# Substitutions in a minibinder against a Pseudomonas phage ABA sandwich domain

The target was a phage ABA sandwich domain-containing protein from Pseudomonas, possibly one domain of a longer chain.

Target sequence: MTDNELLQLSAKAMGFELEYRRGSDAFYYDDPDSGREQWQPLSDEGQAVRVAVELQLSILWFTNLQYVMVERGGFGENIGWTDDADRGSALCRAITVVAAQIGSTLP

The site ran from target Leu60 to Asn78, a stretch of strands and loops mixing hydrophobic and polar side chains.

Starting 65-residue minibinder: MSREEFEEVVRRLRRALKFPERFVEMFEDDDGARAIVEDALEPEVREEVLGDPELFRRVLEEVRR

All structures and binding effects were computed rather than measured. Each round made substitutions in the parent sequence, the best binder up to that point.

## Round 1: Pro20Ser + Glu38Tyr + Glu47Arg

The starting design had no reliable placement on the target, leaving the contacts of its Pro20 (loop), Glu38 (helix 3) and Glu47 (helix 4) unknown. The variant built from it was predicted to be the far stronger binder and became the parent sequence.

Ser20 hydrogen-bonded to target Asn78, Tyr38 rested against target Asn64, and Arg47 made no lasting contact. Either new interaction may have helped, but neither was isolated.

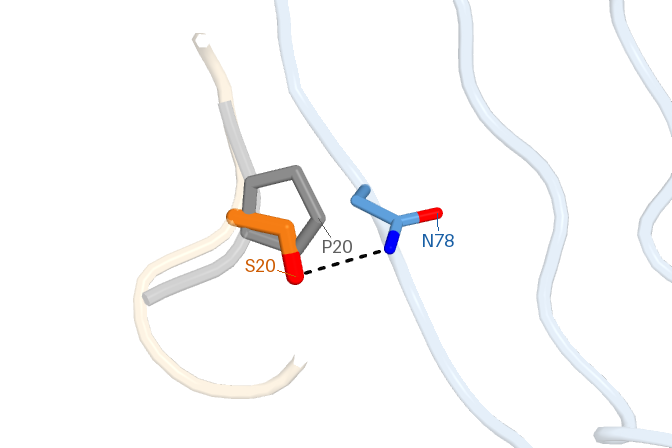
Pro20Ser beside target Asn78, with the old side chain gray, the new one orange and the target blue. The close-ups each come from a single predicted structure, whose polar contacts are dashed; the description keeps to bonds found in a majority of the models.

## Round 2: Phe19Val

Binder Phe19, in helix 1, lay across target Glu71, Gly74, Phe75 and Gly76. Predicted affinity after Phe19Val was sharply reduced. The binder docked differently, with Val19 disengaged. Glycines leave backbone exposed for a flat ring to cover, and valine was probably too short to reach it.

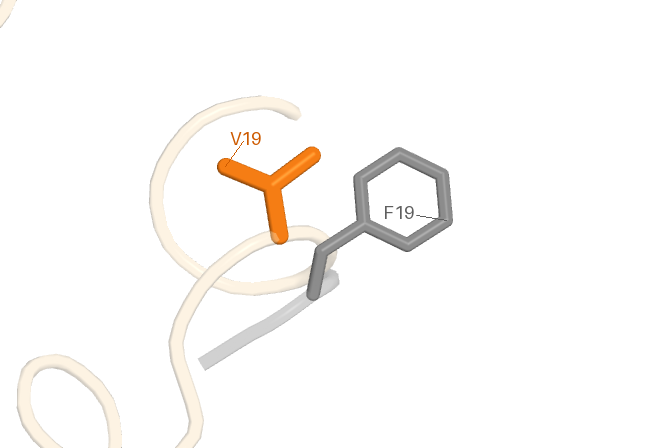
Phe19Val, with the old binder laid onto the new pose.

## Round 3: Ala16Tyr + Arg22Val + Phe23Leu

Binder Ala16, in helix 1, touched target Phe62. In helix 2, Arg22 grazed target Tyr67, while Phe23 nestled among target Phe62, Leu65, Tyr67 and Asn78. The variant was expected to bind far less avidly than the parent sequence. No reliable complex emerged; tyrosine may have crowded a tight spot while leucine underfilled a broad one.

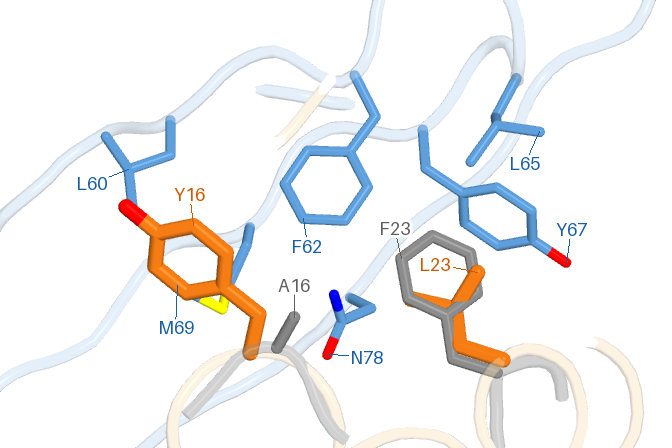
Phe23Leu and Ala16Tyr with target Leu60, Phe62, Leu65, Tyr67, Met69 and Asn78.

## Round 4: Ser20Ile + Phe23Leu

Binder Ser20 and Phe23 both met target Asn78, the serine through a hydrogen bond. In this variant, modelled recognition of the target was far poorer, and docking became uncertain. Losing the hydroxyl, the aromatic ring or both could explain it.

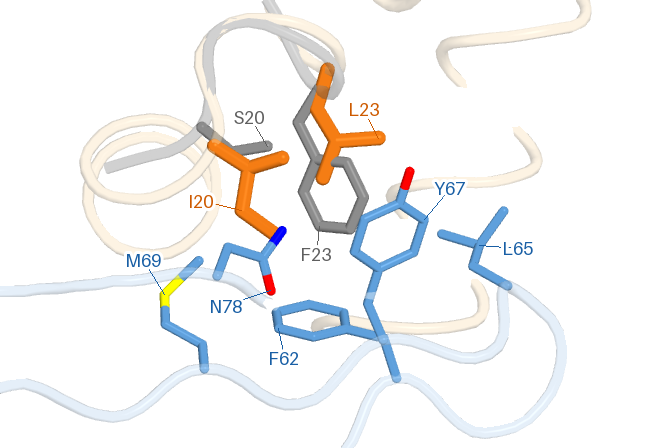
Phe23Leu and Ser20Ile laid onto the earlier pose, near target Phe62, Leu65, Tyr67 and Asn78.

## Round 5: Lys18Ala + Phe23Ala + Ala35Gln

Alongside binder Phe23, this round replaced Lys18, which skimmed target Gly73 and Gly74, and Ala35, which brushed target Leu65. The computed association deteriorated greatly, leaving no dependable binding position. Removing the Phe23 ring was a plausible cause, though the other substitutions may have contributed.

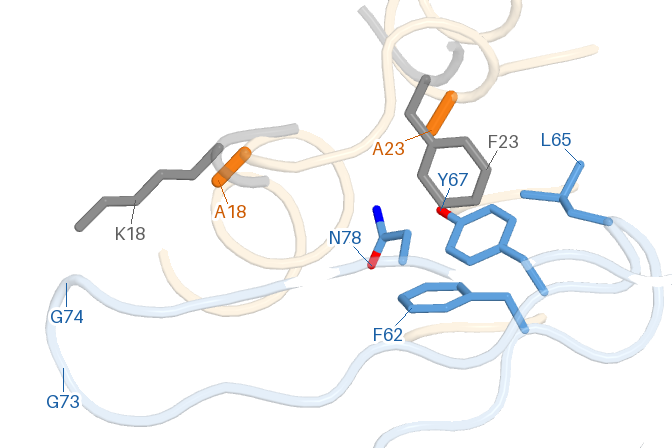
Phe23Ala and Lys18Ala with target Phe62, Leu65, Tyr67, Gly73, Gly74 and Asn78.

## Round 6: Ala35Leu

Here binder Ala35, in helix 3 at the edge of target Leu65, changed alone. Leucine pushed predicted binding steeply downward. The variant could not be placed reliably, so no contacts explained the drop.

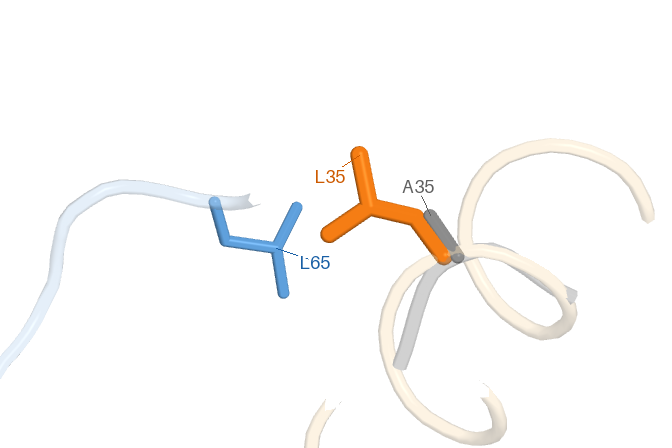
Ala35Leu laid onto the earlier pose, beside target Leu65.

## Round 7: Arg22Thr + Val24Ala

In binder helix 2, Arg22 lightly touched target Tyr67, and Val24 had no consistent target partner. The resulting variant was the stronger predicted binder and became the parent sequence.

Thr22 still only grazed the tyrosine, and Ala24 stayed off the interface. Elsewhere, binder Phe19 and Phe23 reached target Met69, while binder Arg15 traded packing against target Glu71 for a hydrogen bond to the target's Gly73 backbone. The smaller side chains may have let the helices settle more snugly.

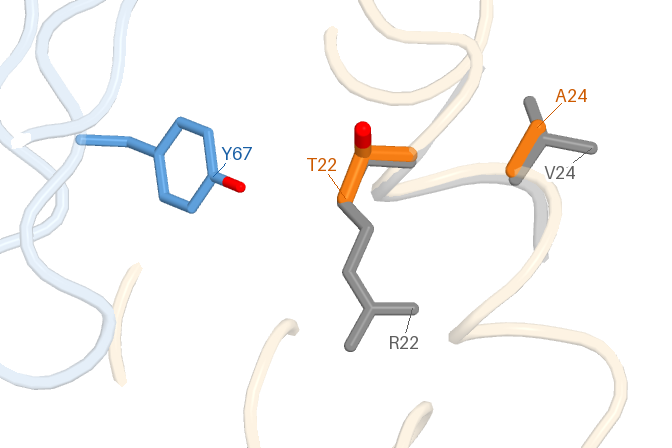
Arg22Thr and Val24Ala with target Tyr67.

## Round 8: Ala16Pro + Tyr38Ile + Asp39His

Binder Ala16 and Tyr38 touched target Phe62 and Asn64, respectively. Binder Asp39, in helix 3, hydrogen-bonded to the backbone of target Thr63, Asn64 and Leu65, and to the Asn64 side chain. Predicted affinity was greatly reduced, with no credible docking. Proline may have distorted helix 1, and histidine probably could not reproduce aspartate's bonds.

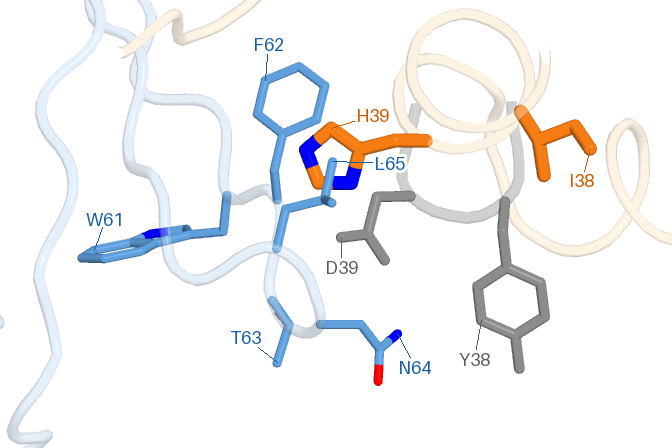
Asp39His and Tyr38Ile laid onto the earlier pose, beside target Trp61 through Leu65.

## Round 9: Ser20Asn + Thr22Arg + Ala24Leu

Binder Ser20 bonded to target Asn78, Thr22 brushed target Tyr67, and Ala24 lacked a steady contact. This variant was expected to bind much less avidly than the parent sequence.

Binder Arg22 gained a hydrogen bond to target Tyr67, as did the binder's Phe19 backbone to target Asn78. However, Asn20 lacked serine's bond, binder Phe23 left target Met69 and Asn78, and binder Arg15 slipped from target Gly73 back against Glu71. The new bonds apparently could not offset the altered seating.

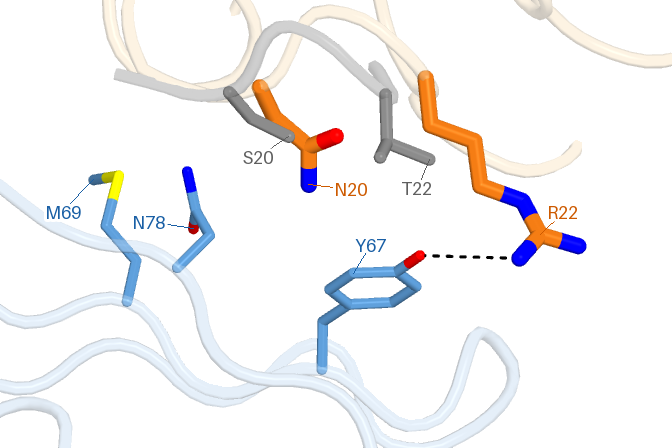
Ser20Asn and Thr22Arg with target Tyr67, Met69 and Asn78.

## Round 10: Asp39Tyr

Binder Asp39, which gripped the target loop from Thr63 to Leu65, changed alone. Modelled recognition was much poorer, with no trustworthy pose. A compact carboxylate can accept several hydrogen bonds from a loop, an arrangement that bulky tyrosine probably could not match.

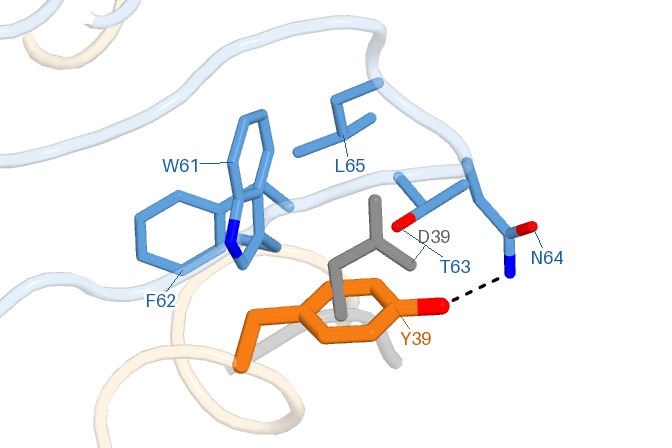
Asp39Tyr beside target Trp61 through Leu65.

## Round 11: Asp31Glu + Asp39Asn

In binder helix 3, Asp31 had no steady target contact, whereas Asp39 held the target loop. The predicted association deteriorated severely, and placement became unreliable. Asparagine is about aspartate's size, suggesting that charge or paired acceptor oxygens mattered, although Asp31Glu could have contributed.

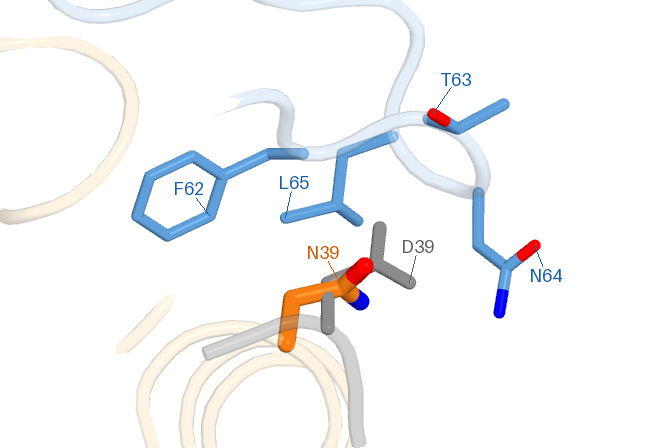
Asp39Asn beside target Phe62 through Leu65.

## Round 12: Lys18Arg + Phe19Trp + Asp39Glu

Binder Lys18 skimmed target Gly74, Phe19 covered target Met69, Glu71 and Gly74 through Gly76, and Asp39 held the loop around target Asn64. These substitutions pushed computed binding far downward, leaving no convincing complex. Each kept its chemical class but grew, hinting that exact fit mattered.

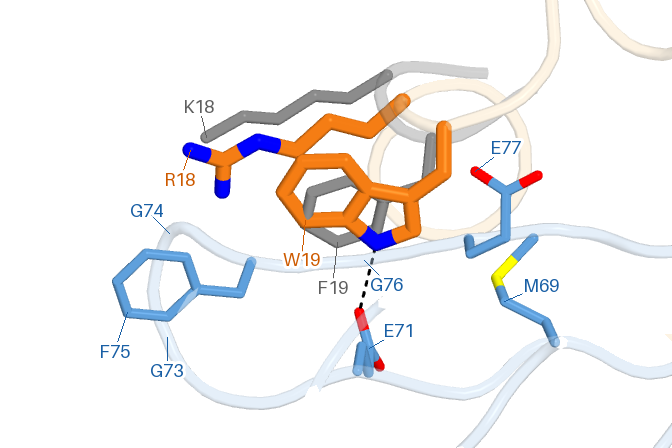
Phe19Trp and Lys18Arg with target Met69, Glu71 and Gly73 through Glu77.

## Round 13: Ala35Leu

Binder Ala35 still brushed target Leu65, but the parent sequence now carried Thr22 and Ala24. The leucine variant built from it was predicted to be neither appreciably stronger nor weaker, and was not kept.

Leu35 sat against target Leu65 without evident benefit. The contrast with round 6 suggested that tolerance for leucine depended on the rest of the binder.

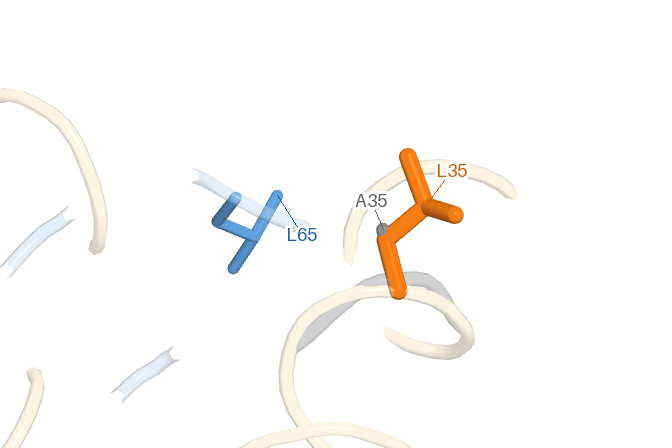
Ala35Leu beside target Leu65.

## Round 14: Phe19Arg + Thr22Glu + Asp39Glu

Binder Phe19 covered the patch around target Phe75, Thr22 grazed target Tyr67, and Asp39 bonded around target Asn64. Predicted affinity was heavily reduced.

The binder adopted another pose, with Arg19 disengaged, Glu22 against target Leu65, and Glu39 hydrogen-bonded to target Tyr67 and Asn78. Changing two anchoring residues together probably undid the original fit.

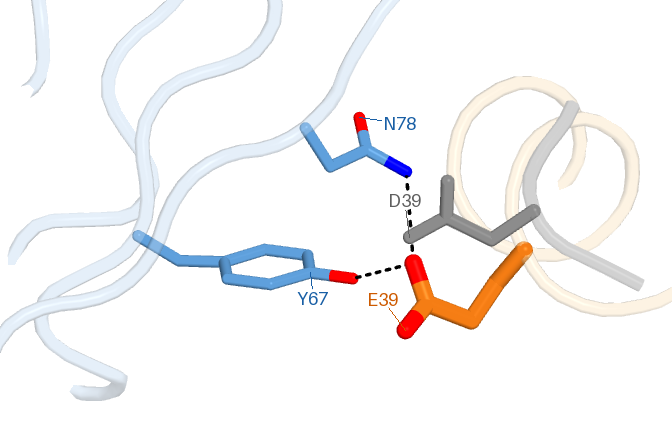
Asp39Glu near target Tyr67 and Asn78, with the old binder laid onto the new pose.

## Round 15: Arg11Glu

Binder Arg11, in helix 1, made no persistent target contact. With glutamate there, the binder was expected to bind more avidly, and it became the parent sequence.

Glu11 also stayed off the target, but binder Ala16 gained contact with target Met69. Glutamate may have steadied the arginine-rich helix, though the contacts alone did not establish a reason.

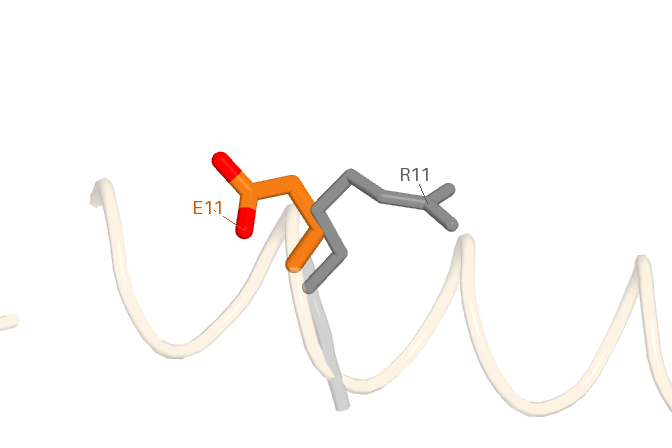
Arg11Glu in close-up, with no target residue near enough to draw.

## Round 16: Phe23Trp

Binder Phe23 sat among target Phe62, Leu65, Tyr67, Met69 and Asn78. With tryptophan, predicted recognition was far poorer, and no reliable docking remained. The double ring was probably too large for that space.

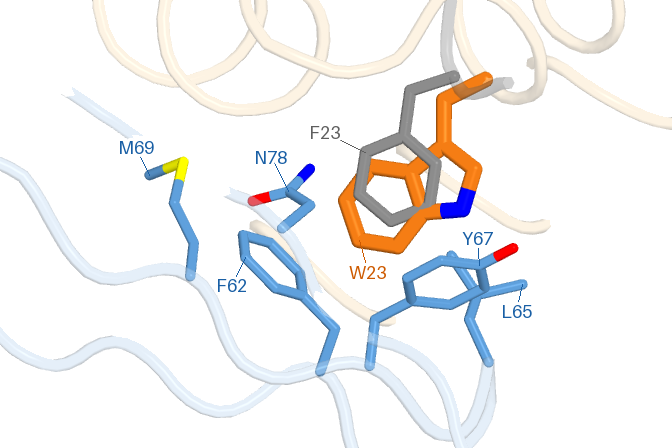
Phe23Trp with target Phe62, Leu65, Tyr67, Met69 and Asn78.

## What this target wants from a binder

The best design came from round 15 and carried Arg11Glu + Pro20Ser + Arg22Thr + Val24Ala + Glu38Tyr + Glu47Arg. It had a confidently modelled interface and was predicted to bind far better than the start.

Final sequence: MSREEFEEVVERLRRALKFSETFAEMFEDDDGARAIVYDALEPEVRREVLGDPELFRRVLEEVRR

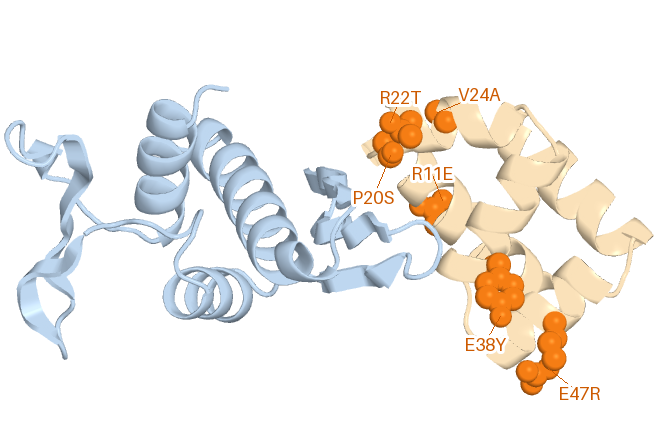
The final complex, with the target pale blue, the binder pale orange and substituted side chains as orange spheres.

The predictions favored three binder anchors: phenylalanine at 19 over the target's glycine-rich stretch, phenylalanine at 23 among target Phe62, Leu65, Tyr67 and Met69, and aspartate at 39 against the backbone of target Thr63 to Leu65. Around them, the best design kept a small Ala16 against target Phe62 and Met69, and a Ser20 hydrogen bond to target Asn78. Binder Arg12 and Arg15 formed salt bridges with target Glu71 but were never varied.

The predictions argued against resizing the anchors or changing their charge, although several such substitutions were tested only in combination. Extra bulk at binder position 35 brought no gain. With the anchors intact, they favored changes at or beyond the interface's edge: threonine at 22 together with alanine at 24, and glutamate at 11.